# Fitting a helical minibinder to NusG

The target is antitermination protein NusG from an unclassified Bacteroidota organism, possibly a single domain of it: MPWFALYTLSRQEKKASLYLEKQHIVHYLPLVKTLKQWSDRKKWVEEPLFKSYVFIQADFPSQTFYEATKTPGIAYPVRLEGKPHPIPDEVIEAIQQMIENGYRIKLQKIPLKAGTPVEIISGPLMGMRGEVVSGKGKFKFIIKVNTINTALLIDVPQENLSPLHKK

The starting minibinder has 78 residues: MDIFDLFKEALELMKELNADEYKEAFDFMQDNMRKFLRFLKEKEGGEELSPEELEEEVRNYFLNFKDYLRYFQYQKQQ

Here is the predicted structure of the unmutated complex.
Amino acid sequence: MPWFALYTLSRQEKKASLYLEKQHIVHYLPLVKTLKQWSDRKKWVEEPLFKSYVFIQADFPSQTFYEATKTPGIAYPVRLEGKPHPIPDEVIEAIQQMIENGYRIKLQKIPLKAGTPVEIISGPLMGMRGEVVSGKGKFKFIIKVNTINTALLIDVPQENLSPLHKK
Amino acid sequence: MDIFDLFKEALELMKELNADEYKEAFDFMQDNMRKFLRFLKEKEGGEELSPEELEEEVRNYFLNFKDYLRYFQYQKQQ
């Protein structure tokens, strides 16, 4: 069953997620913890990693898919070339693992300078495939979410990477 | 595809709906239009879209409605 991205209305990502849950629709709203200054104290809050997006798992077309698009807080599906475009499971899994393992995720719009294809061979993300670029003495592991025109970048030690190309 | 072509295709699909399907399609269209107008208002903090950006969003609106109508057609084949 493929994953798809849906746009949400501004600041209604959590509302949409709540209603999708009540409808028993498999979905994912990536949340990251952010330290916020409230009036008289600091507080940890969970905020959407991707503003105005939520992911659902459903066939297209299907009853589940259209029930999801009718959900309060959902605007409409994200399209590429006029169609809702499936997101590979491994991309969703990578986002989940990056958040669960506390990686400092940076977002960047596509297109990006091409990186070197790699596989992660140790650590919490072992087995994941993506690209790496070096800059400022660091290696950035990149996962592209083409459907939403966004890439996730995290710092990964060189020893955790293995090139996929033998050229 | 031109927006008017998408609208015409939607009208042709609606001709094949029974009364219950027509009511559901109309309800979806109203809800989708309401969400669409709100999405446009909130996009970029309410900044005015370029003509090209607006056309793309209107096209997406009609594509979503057309895909919804094709859902009834798909179900009849299942």

Binder helix 2 lies along the target's Leu9 and Ser10 and the stretch from Thr69 to Tyr76. Helix 3 meets the target's Phe60 to Tyr66 and Tyr76 to Gly82. Nothing here is measured in an experiment: structures and binding effects alike are computed predictions.

Each variant mutates the incumbent, the best binder so far, and replaces it only by ranking higher.

## The surface around target Tyr76 and Leu9

What happens with p.Asn64His, where the helix 3 asparagine rests against target Tyr76 and Pro77 and hydrogen-bonds to Arg79? The variant ranks higher and becomes the incumbent. Histidine gives up the Arg79 bond but keeps the other contacts and also reaches target Tyr66 and Thr69. Its ring probably fills this partly aromatic patch more fully.

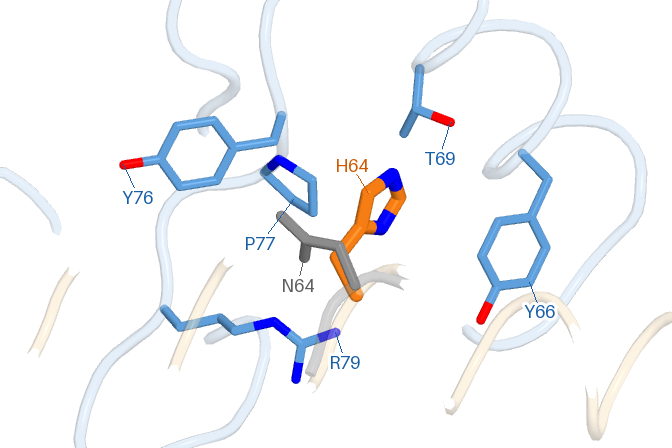
The p.Asn64His mutation near target Tyr66, Thr69, Tyr76, Pro77 and Arg79, with the old side chain gray, the new one orange and target residues blue. Only one of the repeated predictions is pictured each time, with dashes for its possible hydrogen bonds; the text goes by what most predictions agree on, which may be fewer bonds.

How does p.Glu42Asp/p.Asn60Gln fare, shortening a helix 2 residue that touches target Ser10 and lengthening a helix 3 residue that touches Arg79? It comes out ahead in the prediction, and both mutations stay. Asp42 only grazes Ser10, while Gln60 now lies against target Tyr76. The longer amide may suit that ring, though the two effects cannot be separated.

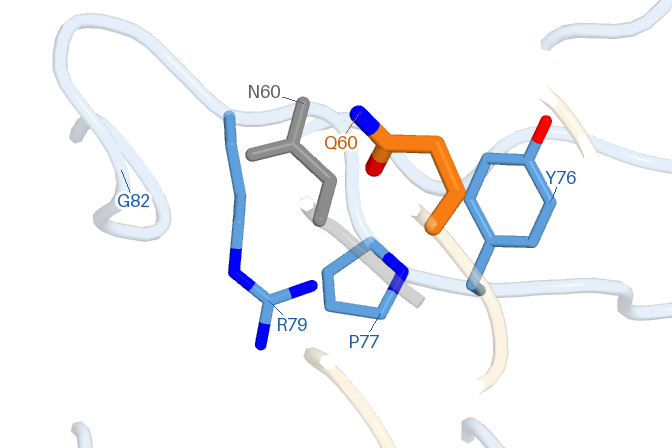
The p.Asn60Gln mutation with target Tyr76, Pro77, Arg79 and Gly82.

Does p.Leu40Ile matter, given that this helix 2 leucine makes no lasting contact with the target? It ranks far lower and is dropped. Isoleucine makes none either, yet binder contacts with target Lys70, Ala75 and Tyr76 shift or vanish. Branching close to the backbone may disturb the helix or the binder's own core.

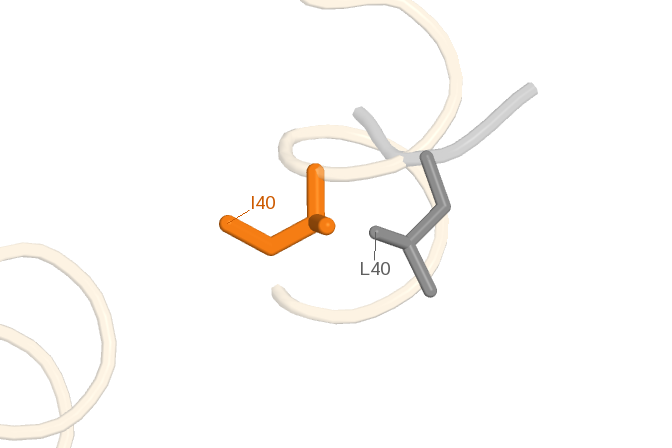
The p.Leu40Ile mutation, with no target residue near enough to draw.

What of p.Glu24Asp/p.Phe39Leu/p.Glu57Val, where Glu24 forms a salt bridge with target Lys70, Phe39 currently has no stable contact, and Glu57 hydrogen-bonds to target Tyr76? The set is computed to be favorable and is carried forward. Asp24 and Val57 merely brush those partners, but Leu39 meets target Leu9 and binder Tyr61 bonds to the backbone of target Ala75. A closer fit may outweigh the lost polar contacts.

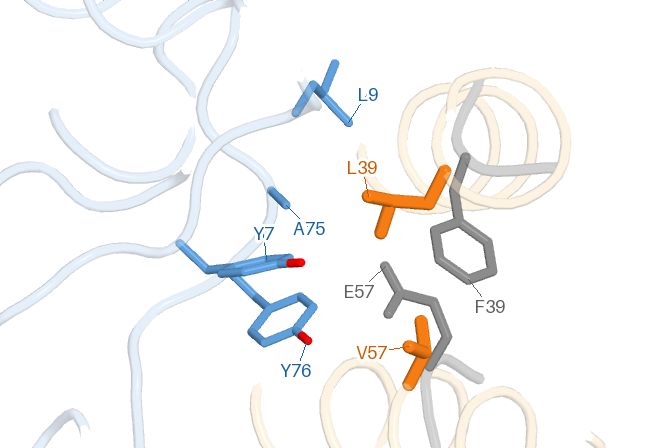
The p.Phe39Leu/p.Glu57Val mutations with target Tyr7, Leu9, Ala75 and Tyr76.

## Helix 2 along the target loops

Consider p.Leu6Ile/p.Lys35Ala: what follows when Leu6, off the interface in helix 1, changes along with a lysine that hydrogen-bonds to the target backbone at Thr69, Lys70, Thr71 and Ile74? The result is a large predicted loss. Ile6 remains out of contact and Ala35 hardly reaches Ile74. Losing the amine that bonds to the backbone is the likelier cause, although Ile6 could contribute.

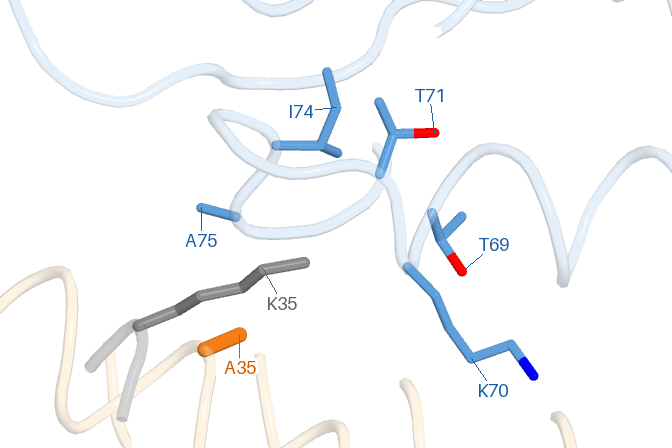
The p.Lys35Ala mutation with target Thr69, Lys70, Thr71, Ile74 and Ala75.

Where does p.Lys35Phe/p.Lys43Gln/p.Gln60Leu land, replacing that same lysine, another that grazes target Ser10, and the glutamine against Tyr76? It ranks much worse, and the model cannot place the binder reliably. There are no trustworthy new contacts to read, but phenylalanine's side chain cannot supply the hydrogen bonds of Lys35.

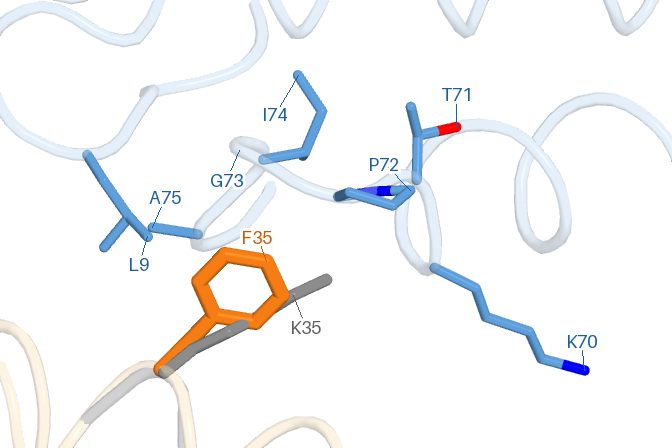
The p.Lys35Phe mutation, overlaid on the incumbent's pose, by target Leu9 and Lys70 to Ala75.

None of the residues replaced in p.Gly46Gln/p.Glu47Lys/p.Phe62Met holds a contact with the target, so what does changing them do? It yields a predicted gain and a new incumbent. Gln46, at the end of helix 2, reaches target Ser10, while Lys47 and Met62 stay clear. Binder Leu39 picks up target Ala75 and Asp42 picks up Leu9, though Lys35 keeps its backbone bonds only to Thr71 and Ile74. Replacing glycine may firm up the helix end, but no mutation is tested alone.

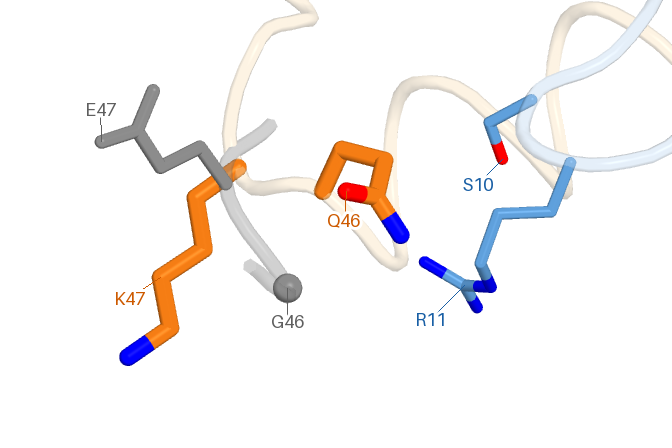
The p.Gly46Gln/p.Glu47Lys mutations with target Ser10 and Arg11.

How about p.Lys35Met/p.Lys43Leu/p.Tyr74Ile, with Lys35 bonded to the target backbone, Lys43 now bonded to target Tyr7, and Tyr74 against target Pro61? This comes out far behind in the prediction. Met35 nestles against target Leu9, Gly73 and Ile74 without hydrogen bonds, and Leu43 and Ile74 of the binder lose touch. Nonpolar contact apparently fails to repay what the three mutations remove.

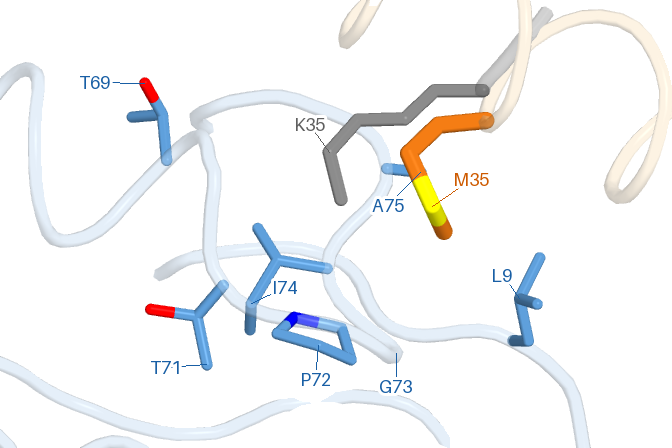
The p.Lys35Met mutation with target Leu9, Thr69 and Thr71 to Ala75.

What comes of p.Phe28Tyr/p.Asp42Ser, when Phe28 leans on target Tyr66 and Lys70, and Asp42 touches Leu9 and bonds to both the side chain and backbone of Ser10? The pair is computed to be strongly unfavorable. Tyr28 gains a bond to target Thr69 but leaves Tyr66, and Ser42 scarcely meets Ser10. Binder Lys43 and Gln46 also lose their partners, suggesting that this end of helix 2 loosens.

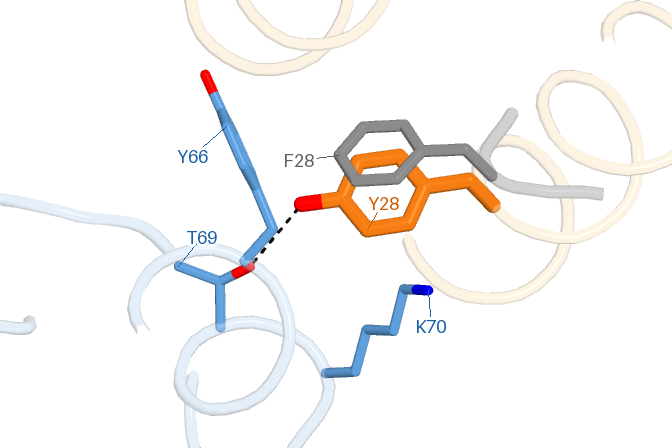
The p.Phe28Tyr mutation with target Tyr66, Thr69 and Lys70.

## Helix 3 from target Tyr76 to Pro61

Gln60 sits against target Tyr76, while His64 touches Tyr66 and Pro77 and now bonds to Thr69; how does p.Gln60Arg/p.His64Lys compare? It ranks far lower, with no dependable binding mode. Two long cations near target Arg79 could be repelled, and the histidine ring is gone as well.

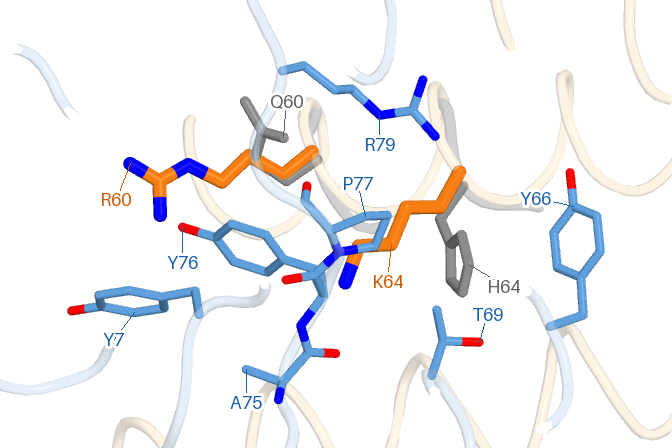
The p.Gln60Arg/p.His64Lys mutations, overlaid on the incumbent's pose, near target Tyr66, Thr69, Tyr76, Pro77 and Arg79.

What does p.Asp67Tyr/p.Tyr68Met do, given that Asp67 touches target Phe60 and forms a salt bridge with Arg79, and Tyr68 rests on Tyr66? It brings a large predicted loss and leaves the binder's placement uncertain. Removing both a charge pair and an aromatic contact is a plausible cause.

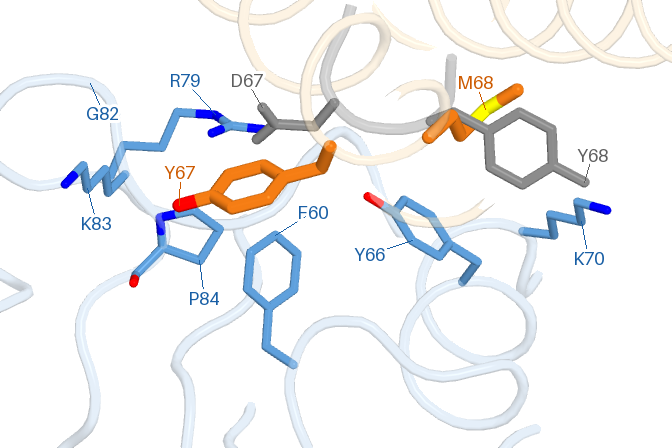
The p.Asp67Tyr/p.Tyr68Met mutations, overlaid on the incumbent's pose, near target Phe60, Tyr66, Lys70 and Arg79.

And p.Gln60Val by itself, at the contact with target Tyr76? The variant ranks much worse, and no convincing complex emerges. Here the loss belongs to one position. Valine is short, nonpolar and poorly suited to helices; since the leucine and arginine variants also fall behind, an uncharged amide may be what fits.

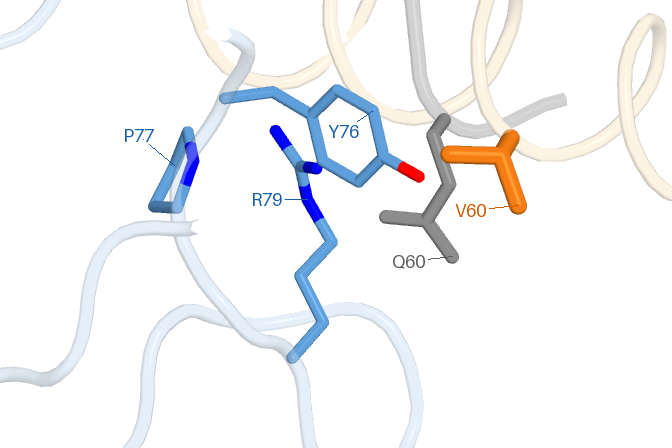
The p.Gln60Val mutation with target Tyr76, Pro77 and Arg79.

Near the binder's C-terminus, Tyr74 touches only target Pro61, so what is the effect of p.Tyr74Glu? It is computed to be highly unfavorable, and the docking becomes unreliable. Aromatic rings stack well on proline, which a carboxylate cannot imitate, so this peripheral contact may matter more than its size suggests.

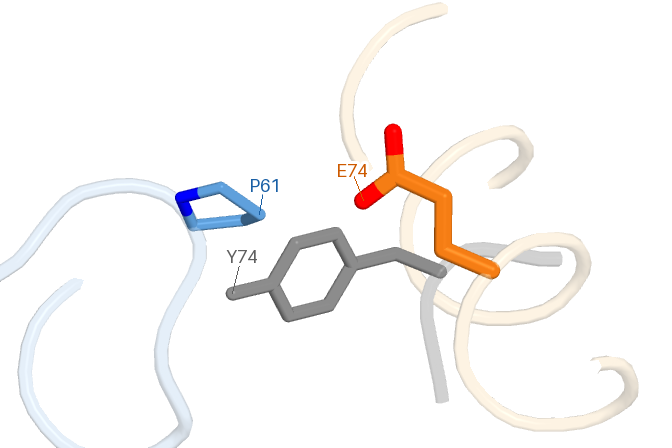
The p.Tyr74Glu mutation, overlaid on the incumbent's pose, beside target Pro61.

How does p.Lys43Ser/p.Gln60Trp/p.Tyr74Asn turn out, altering the residues that meet target Tyr7, Tyr76 and Pro61 respectively? It finishes far behind in the prediction, without a credible pose. Tryptophan may crowd the Tyr76 site and asparagine offers proline no ring, but the blame cannot be divided.

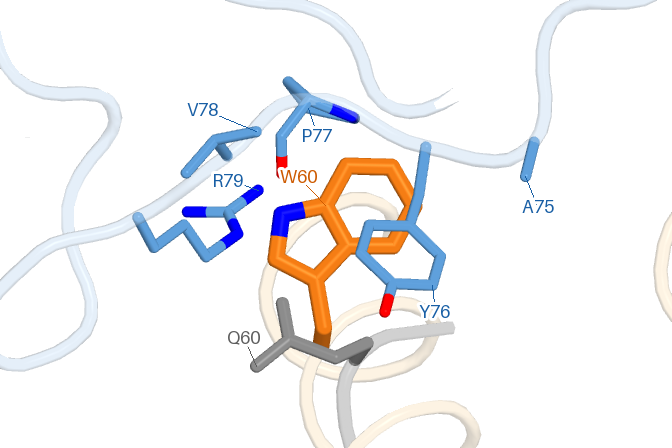
The p.Gln60Trp mutation, overlaid on the incumbent's pose, by target Ala75 to Arg79.

## Around target Lys70, Ala75 and Arg79

What changes with p.Asp31Ala, at a helix 2 residue that just skims target Lys70? The variant ranks lower, though less drastically than the other losses. Ala31 makes no contact, binder Leu39 leaves target Ala75, and Asp42 leaves Leu9. The aspartate may help through attraction to Lys70 even without a salt bridge.

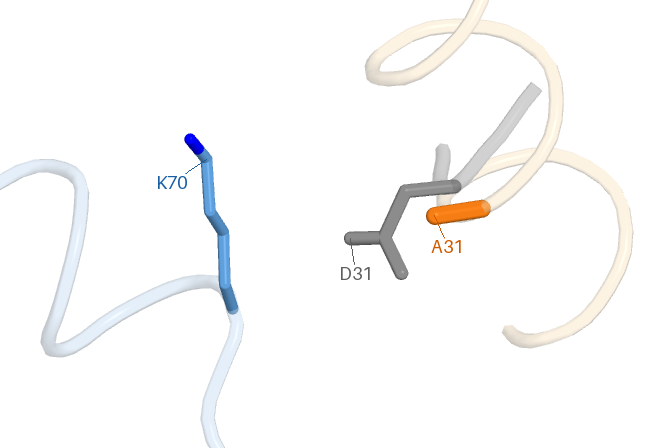
The p.Asp31Ala mutation with target Lys70.

What results from p.Leu63Ile/p.Tyr74Glu, which replaces the leucine against target Arg79 and the tyrosine against Pro61? It ranks far worse, with the binder's position unresolved. Glu74 alone already causes a large predicted loss, so this says little about isoleucine at 63.

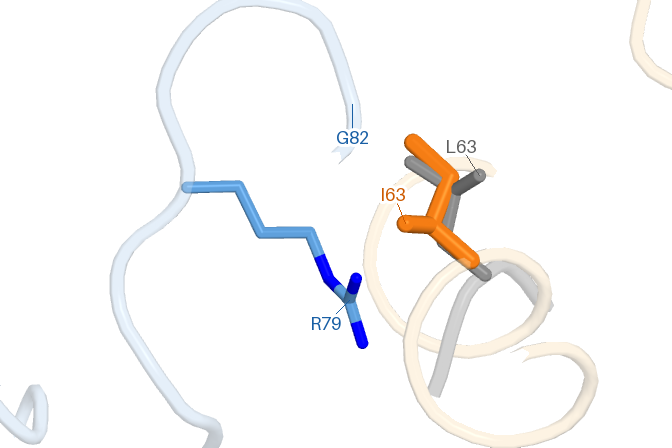
The p.Leu63Ile mutation, overlaid on the incumbent's pose, with target Arg79 and Gly82.

In p.Lys43Ile/p.Tyr61Leu/p.Leu63His, Lys43 bonds to target Tyr7, Tyr61 lies on Ala75 and Tyr76 and bonds to the Ala75 backbone, and Leu63 meets Arg79; how does it fare? The prediction puts it far behind and offers no firm arrangement. Neither isoleucine nor leucine has a side chain that can hydrogen-bond, which may account for part of the loss.

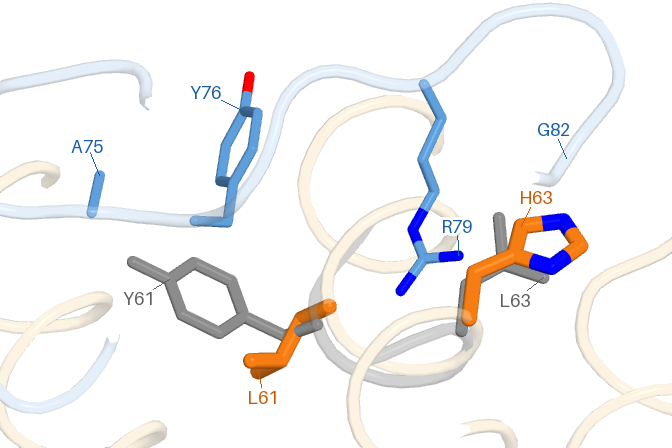
The p.Tyr61Leu/p.Leu63His mutations, overlaid on the incumbent's pose, with target Ala75, Tyr76, Arg79 and Gly82.

What about p.Lys35Arg/p.Leu39Met/p.Asp67Ser, which changes the lysine bonded to the target backbone, the leucine against target Leu9, Ala75 and Tyr76, and the partner of Arg79? It is a large predicted loss, again with no reliable placement. Arginine keeps the charge but may be too bulky for the lysine's niche, and serine cannot form the salt bridge. Any of the three could be responsible.

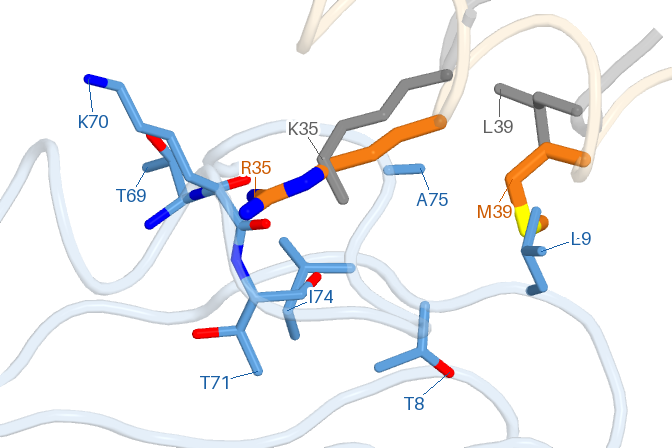
The p.Lys35Arg/p.Leu39Met mutations, overlaid on the incumbent's pose, near target Leu9, Thr69, Thr71, Ile74 and Ala75.

## The interface as a whole

The best design is the incumbent established by p.Gly46Gln/p.Glu47Lys/p.Phe62Met, which also carries p.Glu24Asp/p.Phe39Leu/p.Glu42Asp/p.Glu57Val/p.Asn60Gln/p.Asn64His. It ranks far higher than the start, and its interface is predicted with confidence.

Its sequence is: MDIFDLFKEALELMKELNADEYKDAFDFMQDNMRKFLRLLKDKEGQKELSPEELEEVVRQYMLHFKDYLRYFQYQKQQ

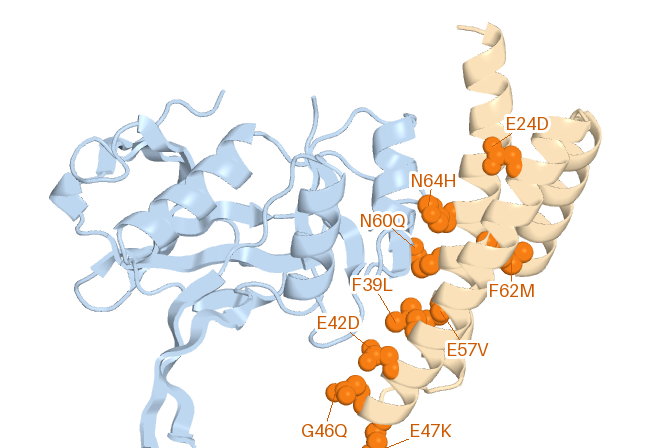
The final complex, with the target pale blue, the binder pale orange and side chains that differ from the start as orange spheres.

On helix 2, the predictions favor Lys35 bonding to the target backbone at Thr71 and Ile74. Every variant replacing it ranks far lower, although each carries other mutations too. Around it, the favored design has aromatic Phe28 against target Tyr66 and Lys70, acidic Asp31 near Lys70, and nonpolar Leu39 on Leu9, Ala75 and Tyr76. Polar Asp42, Lys43 and Gln46 address target Ser10 and Tyr7.

On helix 3, the predictions favor Gln60 against target Tyr76, the His64 ring among Tyr66, Thr69 and Pro77, and Tyr74 on Pro61. Worth retaining too are Tyr61 at target Ala75, Leu63 and acidic Asp67 at Arg79, and Tyr68 and Tyr71 along Tyr66, though none is tested alone.

The clearest things to avoid, going by the computed single mutations, are valine at 60, glutamate at 74, alanine at 31 and isoleucine at 40, a position that does not even touch the target. The combined mutations also argue against trading the binder's hydrogen bonds to the target backbone for purely nonpolar contact.